Designing a minibinder against a pentapeptide repeat protein

The surface that this binder covers is a stretch of loops on a pentapeptide repeat-containing protein from Gloeobacterales. Exposed phenylalanine, isoleucine and leucine side chains lie among arginines, lysine and acidic residues, and the 74-residue binder lays its second and third helices across them. All structures and binding changes described here are computational predictions, not experimental observations.

Target sequence: MQQPLAFDVRAFAARFLAQPAPDRLRTLQQLGLSRYSLFLTQMALTPANIVVAARFLGNPDRVKFPDLRGVELAGLDLSGVNWIRGDLSSADLHHCKLIRADLLFVRFDRANLSGADLGGATLNETRWSGTLVDGCHFGTGHGLTAAQRYDLQARGGQFAKGDFANAQP

Starting binder: MMTLAERIIEYLVEEYREQGKGSISKEEIEEVFDVIFDNEEEFSDEELDFIFELIKLLANGASEEEVEELLAKQ

Modelled complex:
């Protein structure tokens, strides 16, 4: 049977998000979803997060690029997370730590990254349409184009001034 | 018989070397992502983690030594 009832998957997701992290990790290991354990074990039980978790739990073999649209992860330490080619559109990531995260090709359209820390993240080919970035720390902004850097800075994003020994122009 | 992951790895390395530029293009990366998306069940987590590490390395410009060092971990 390859088509679980939709509310059954959401009930499973709600139950999963109600469990403490070690229990979630065992479930993820059994489903082959360990690559996503950093955020799936920390996600709060909210209506939005039930929808998001159901995307992973309902089709564990079909989630090699994370669909995190609308996810609520505010304030979490997700440093080092790998979200390459993930869709974080409309996500609530305010005050997240995303230090040294792998964010190549991520969509952040309409996401809230206010006050987040992206120091050391790899940002090649990211999308930022309508993204809230006031007070977001971008570090050196590795992978952003000059145009993206200036646009994000104009929106209140903060960039390091070149903290290597060599002078930067 | 090569797995799909092994074919992707060879493709990325060949493109990295073909013009002597020491990187791969946005379009080449997007092509790989499309193949992965259309064939998700054919990739283990270990295979995907290696492919993504290779893409990160090649997208930002890498020396041949860095590439060989990563490939040796395969």
């Amino acid at each position: 049977m390859q088509q679980p009832l939709a509310f059954d998957v959401r009930a499973f997701a709600a139950r999963f998000l109600a469990q403490p992290a070690p229990d979630r990790l065992r479930t993820l290991q059994q489903l082959g979803l360990s690559r996503y354990s950093l955020f799936l074990t920390q996600m709060a039980l909210t209506p939005a997060n039930i929808v998001v978790a159901a995307r992973f739990l309902g089709n564990p073999d079909r989630v090699k690029f994370p669909d995190l649209r609308g996810v609520e992860l505010a304030g979490l330490d997700l440093s080092g997370v790998n979200w390459i080619r993930g869709d974080l559109s409309s996500a609530d990531l305010h005050h997240c730590k995303l230090i040294r995260a792998d964010l190549l090709f991520v969509r952040f359209d309409r996401a809230n990254l206010s006050g987040a820390d992206l120091g050391g993240a790899t940002l090649n080919e990211t999308r930022w349409s309508g993204t809230l970035v006031d007070g977001c720390h971008f570090g050196t902004g590795h992978g952003l184009t000059a145009a993206q850097r200036y646009d994000l800075q104009a929106r209140g994003g903060q960039f390091a001034k070149g903290d290597f020994a060599n002078a930067q122009p | 018989m090569m797995t799909l992951a092994e074919r992707i790895i060879e493709y990325l390395v060949e493109e990295y070397r073909e013009q002597g530029k020491g990187s791969i293009s946005k379009e080449e990366i997007e092509e790989v992502f499309d193949v992965i998306f259309d064939n998700e069940e054919e990739f283990s987590d270990e295979e995907l983690d290696f492919i993504f590490e290779l893409i990160k390395l090649l997208a930002n410009g890498a020396s041949e030594e860095e590439v060989e060092e990563l490939l040796a971990k395969q």

At the outset, binder helix 2 runs from target F105 past F65 to R62 and K64, while helix 3 runs from target R35 past I84 and D102 to N124 and H142. Each mutant is made from, and compared with, the best binder so far, called the template.

1. F33L makes the binder far less likely to bind, by the model. In the template, F33 of helix 2 lies against target F65, I84, R85 and F105. Leucine is also hydrophobic, but it is smaller and lacks the flat ring, so it probably cannot span these residues. The mutant cannot be placed on the target with confidence.

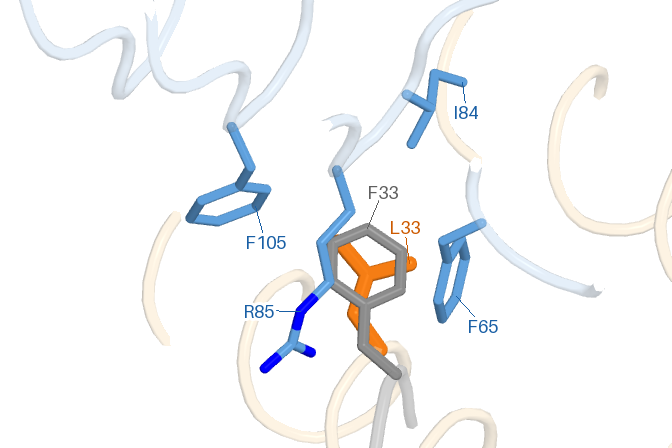
F33L beside target F65, I84, R85 and F105, with the old side chain in gray, the new one in orange and target residues in blue. Each close-up shows one of several predicted models, with close polar atoms joined by dashes; the text follows the consensus of the predictions, so the two can differ.

2. E30P/F37E/L48Q is strongly disfavored by the calculation, and no reliable complex emerges. The original residues touch target F105, F65 and K64, respectively. Proline can disrupt helix 2, and the other mutations replace nonpolar contacts with charged or polar groups. Any of these could be responsible.

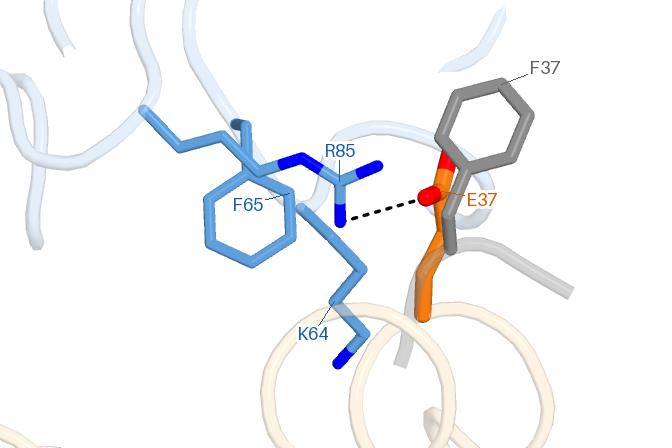
F37E with target K64, F65 and R85.

3. F33A comes out behind in the prediction. Of the target residues that the ring reached, alanine touches only F105. The binder shifts, bringing its I29 against target E125 and its F37 against R85, while its K26 and E30 leave F105 and E30 approaches the like charge of E125. As with leucine, lost aromatic bulk is a plausible cause, though the contacts do not explain why alanine costs less.

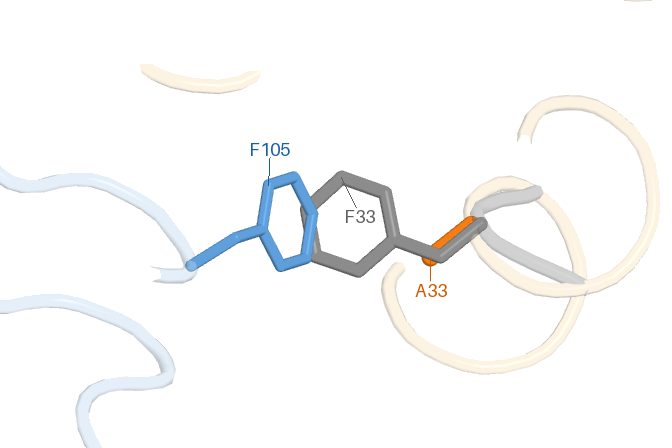
F33A with target F105, the old binder laid onto the new pose.

4. With E40Q, predicted affinity is higher. At the end of helix 2, E40 rests against target R62 and K64 and hydrogen-bonds to the K64 backbone. Glutamine keeps these contacts and adds a bond to the backbone of target V63, probably because its amide can donate hydrogen bonds as well as accept them. Binder F43 also gains a backbone hydrogen bond to K64, although binder K56 loses touch with target I84. This mutant becomes the template.

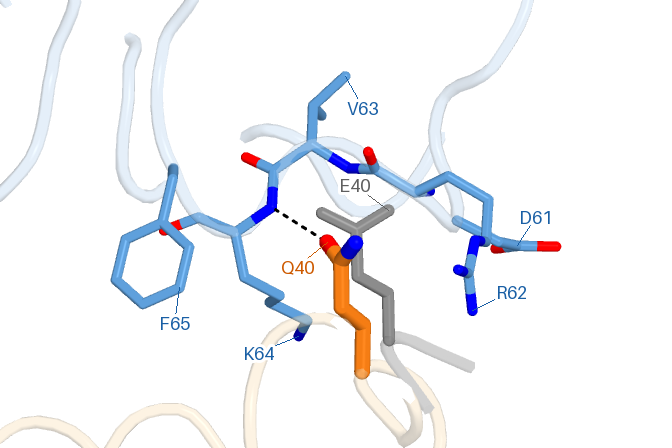
E40Q with the target loop from D61 to F65.

5. Q40Y/F52M/N60H falls far behind in the prediction, and its position on the target is uncertain. It removes the amide that bonds to the backbone of target V63 and K64, the helix 3 ring that lies against target F65 and I84, and the asparagine that bonds to target N124 and H142. Each replacement changes the shape of a contact, and their effects cannot be separated.

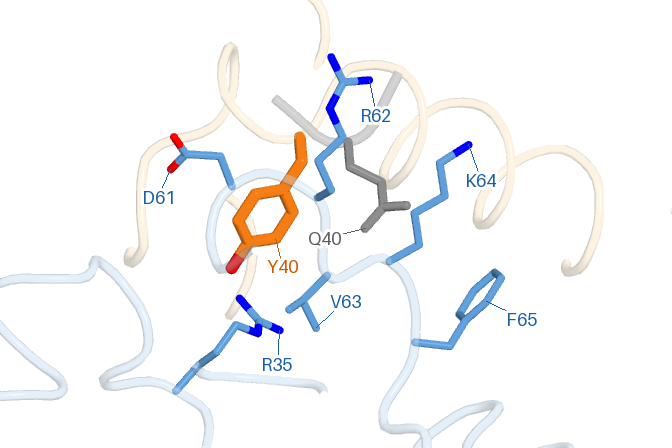
Q40Y with target R35 and residues D61 to F65.

6. D45V has much lower predicted affinity. Near the start of helix 3, D45 forms salt bridges with target R35 and K64. Valine still touches R35 but can pair with neither charge, and a new backbone hydrogen bond from binder Q40 to K64 does not make up the difference. This basic patch appears to need an acidic partner.

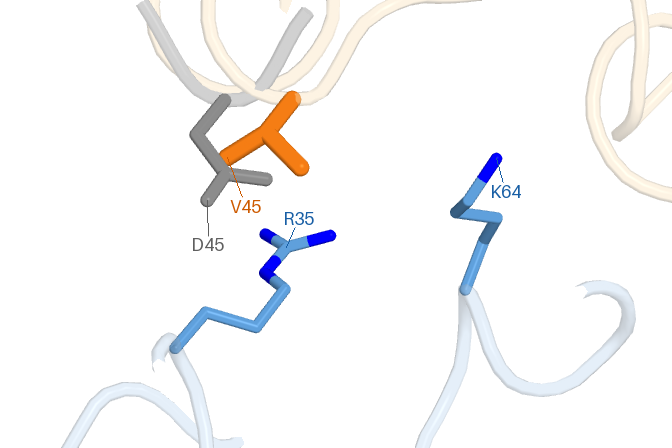
D45V with target R35 and K64.

7. E41Q/D45V/N60L is much less likely to bind, by the model, which finds no dependable placement for it. The mutations remove the charges that pair with target R62, R35 and K64, and the amide that bonds to target N124 and H142. D45V is costly by itself, so this result says little about the other two.

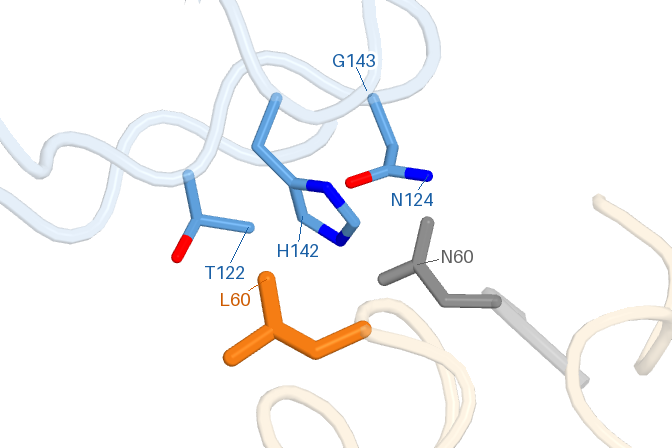
N60L with target T122, N124, H142 and G143.

8. The calculation heavily disfavors F37L/F52L/K56W. L37 still touches target F65, but L52 keeps only I84 and loses F65. W56 contacts and hydrogen-bonds to target T122, giving up the lysine's salt bridge with target D102 and its contact with L104. Binder A59 now reaches L104, while binder D45 loses its salt bridge with target R35. Thinner aromatic cover and lost charge pairs may both contribute.

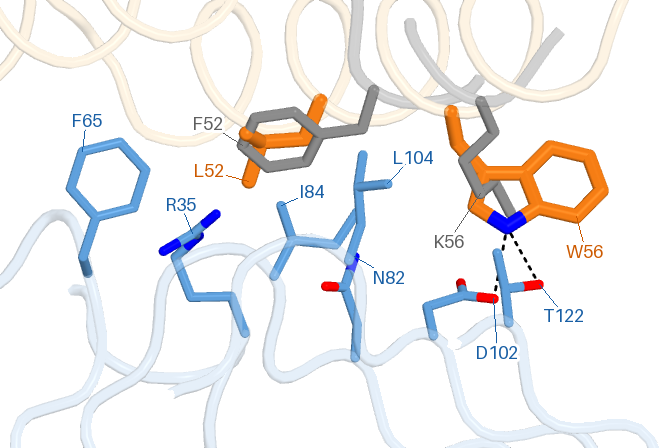
K56W and F52L with target R35, F65, I84, D102, L104 and T122.

9. For E30K, predicted affinity is far lower, and the model settles on no clear binding arrangement. E30 lies against target F105 and has no salt bridge in the template, so its contacts alone do not explain the loss. One possibility is that a positive charge is unwelcome so near target R85.

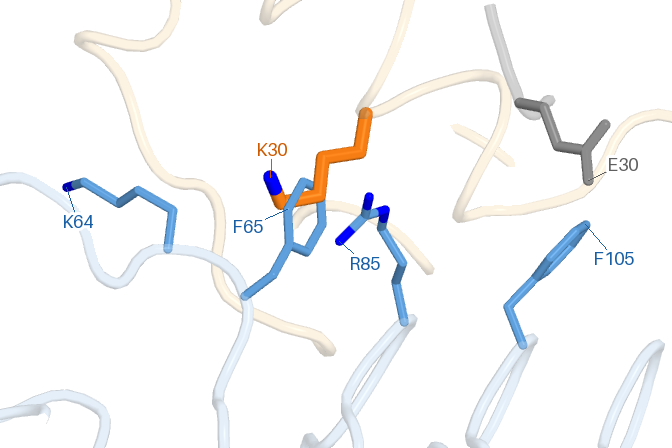
E30K with target K64, F65, R85 and F105, the mutant laid onto the template's pose.

10. F43A comes out well behind in the prediction. F43 sits in the loop between helices 2 and 3 and hydrogen-bonds to target K64 through its backbone, whereas A43 only grazes K64. Alanine has the same backbone atoms, so the effect is presumably indirect: a methyl group may be too small to hold the loop in place.

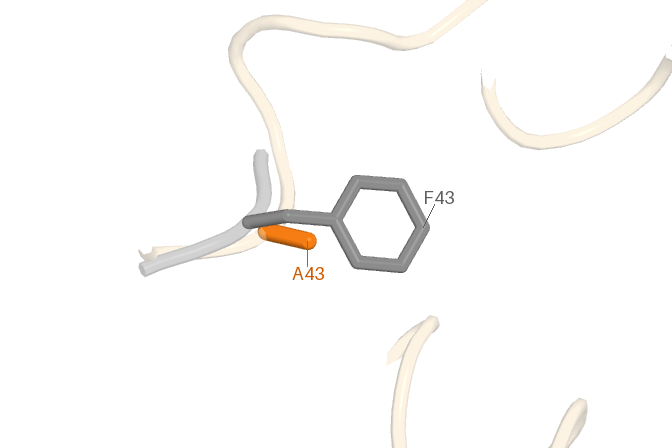
F43A, with no target residue near enough to be drawn.

11. E41P/F43V/E68A is favored by the calculation. P41 gives up the salt bridge with target R62 and only brushes D61 and R62. V43 keeps the backbone hydrogen bond to target K64, and position 68, in helix 4, has no lasting target contact before or after. Binder D45 exchanges its salt bridge with target R35 for a backbone hydrogen bond. Proline and branched valine may stiffen the turn between the helices, but no single mutation can be credited. All three pass into the new template.

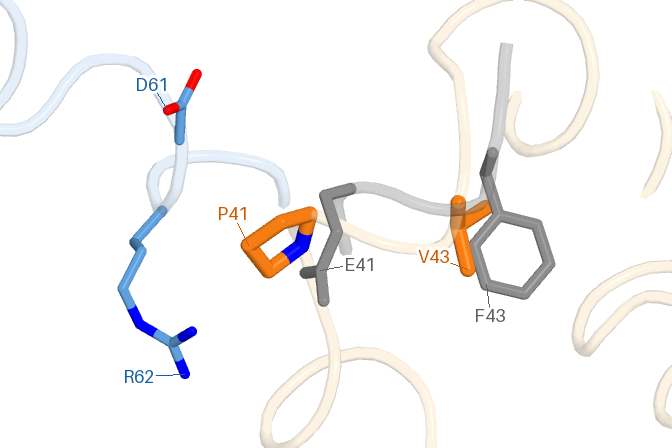
E41P and F43V with target D61 and R62.

12. F52Q leaves the binder less likely to bind, by the model. Glutamine stays against target I84 and forms hydrogen bonds with R35 and N82, but the contact with target F65 is gone. Binder K56 also loses target L104. The new polar bonds apparently do not repay the loss of a ring on this hydrophobic patch.

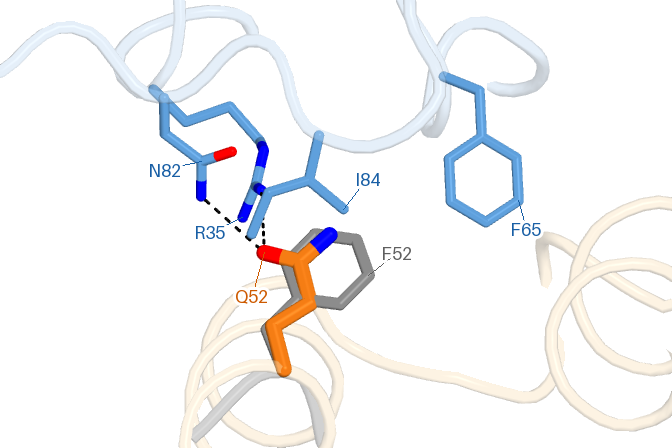
F52Q with target R35, F65, N82 and I84.

13. Predicted affinity is much lower for E30L. Leucine touches target F105 just as glutamate does, yet farther away binder D45 loses its backbone bond and close contact with target R35, and binder K56 leaves target L104. Since both lysine and leucine fare badly here, the negative charge may help orient the binder, though the contacts do not establish this.

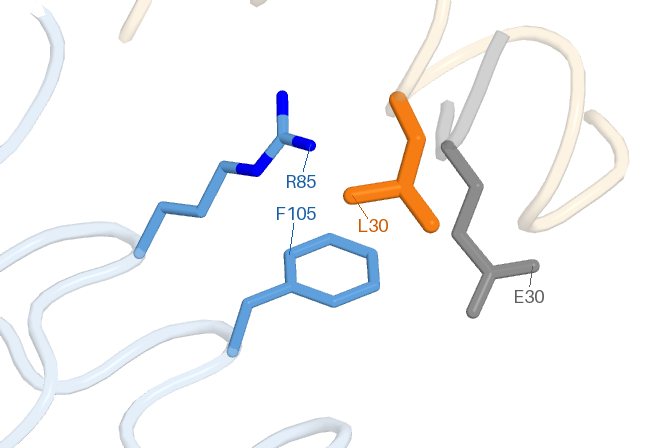
E30L with target R85 and F105.

14. F33W/Q40K/K56V is sharply disfavored by the calculation and yields no trustworthy complex. Tryptophan may crowd the space among target F65, I84, R85 and F105. Lysine replaces the hydrogen-bonding amide with a positive charge beside target R62 and K64, and valine cannot form the salt bridge with target D102. How the penalty divides among them is unknown.

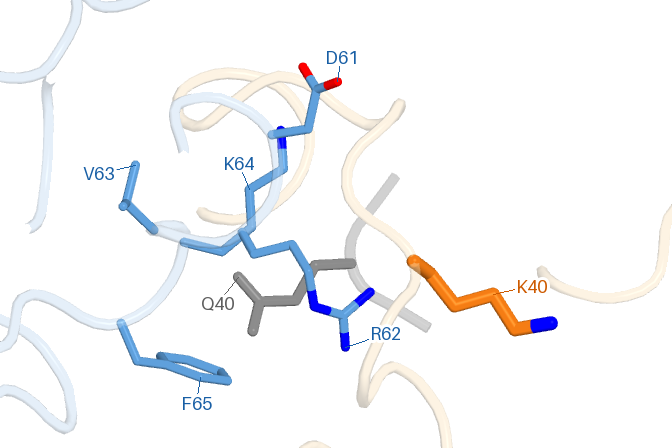
Q40K with target D61 to F65, the mutant laid onto the template's pose.

15. I29Y comes out far behind in the prediction. Like isoleucine, tyrosine lies against target F105. However, binder E30 leaves F105 for a salt bridge with target R85, and binder D45 loses its backbone bond to target R35. The larger side chain may nudge helix 2 out of its preferred fit.

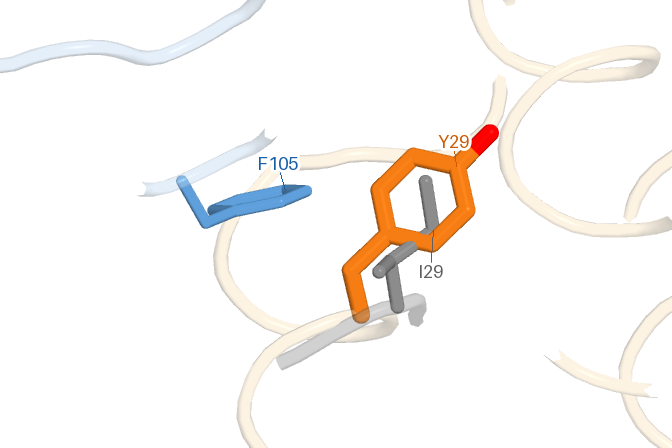
I29Y with target F105.

16. I29A, too, has far lower predicted affinity. Alanine still touches target F105, so the contacts offer no clear explanation. With both a larger and a smaller residue disfavored, isoleucine's size and shape probably matter, either against F105 or within the binder's own fold.

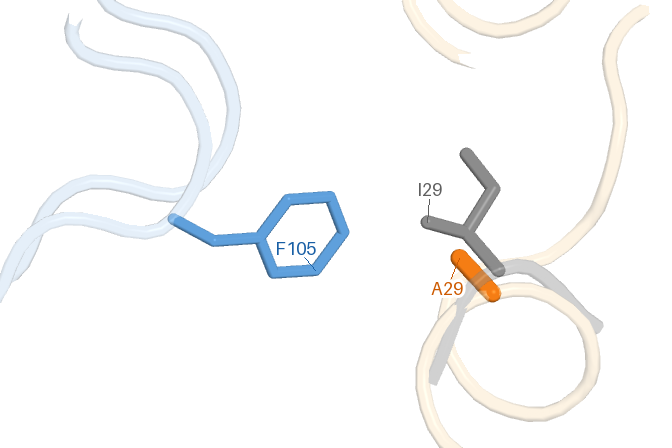
I29A with target F105.

The best design overall is mutant 11, which carries E40Q/E41P/F43V/E68A relative to the start. By the model, it is far more likely to bind than the starting binder, and its interface is predicted with confidence.

Final binder: MMTLAERIIEYLVEEYREQGKGSISKEEIEEVFDVIFDNQPEVSDEELDFIFELIKLLANGASEEEVAELLAKQ

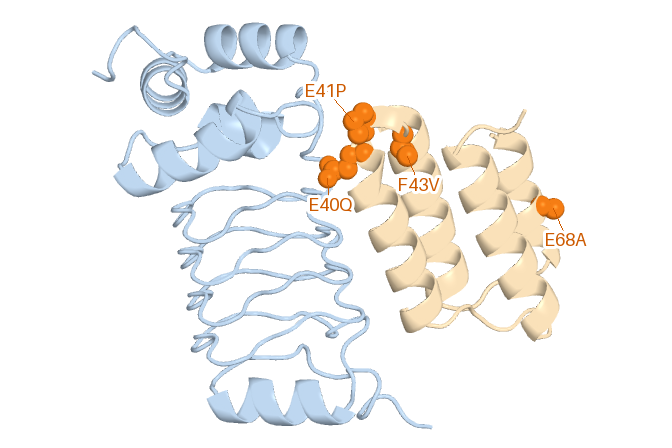
The final complex, with the target in pale blue, the binder in pale orange and side chains that differ from the start as orange spheres.

For this target, the predictions favor aromatic cover over the hydrophobic patch. Binder F33 spans target F65, I84, R85 and F105, and binder F52 covers F65 and I84. Smaller side chains at 33 and a polar one at 52 are disfavored. Beside target F105, the model prefers isoleucine at binder position 29 to tyrosine or alanine, and glutamate at 30 to lysine or leucine.

Along the target loop from R62 to K64, the predictions favor a neutral amide at binder position 40 that bonds to the backbone, and an acid at 45 that pairs with K64. Valine at 45 and alanine at 43 are best avoided. Valine at 43 and proline at 41 are favored as part of a combination, which suggests that the salt bridge to target R62 is dispensable. Binder F37 against target F65, K56 paired with target D102, and N60 bonded to target N124 are reasonable to keep, though each was changed only alongside other residues.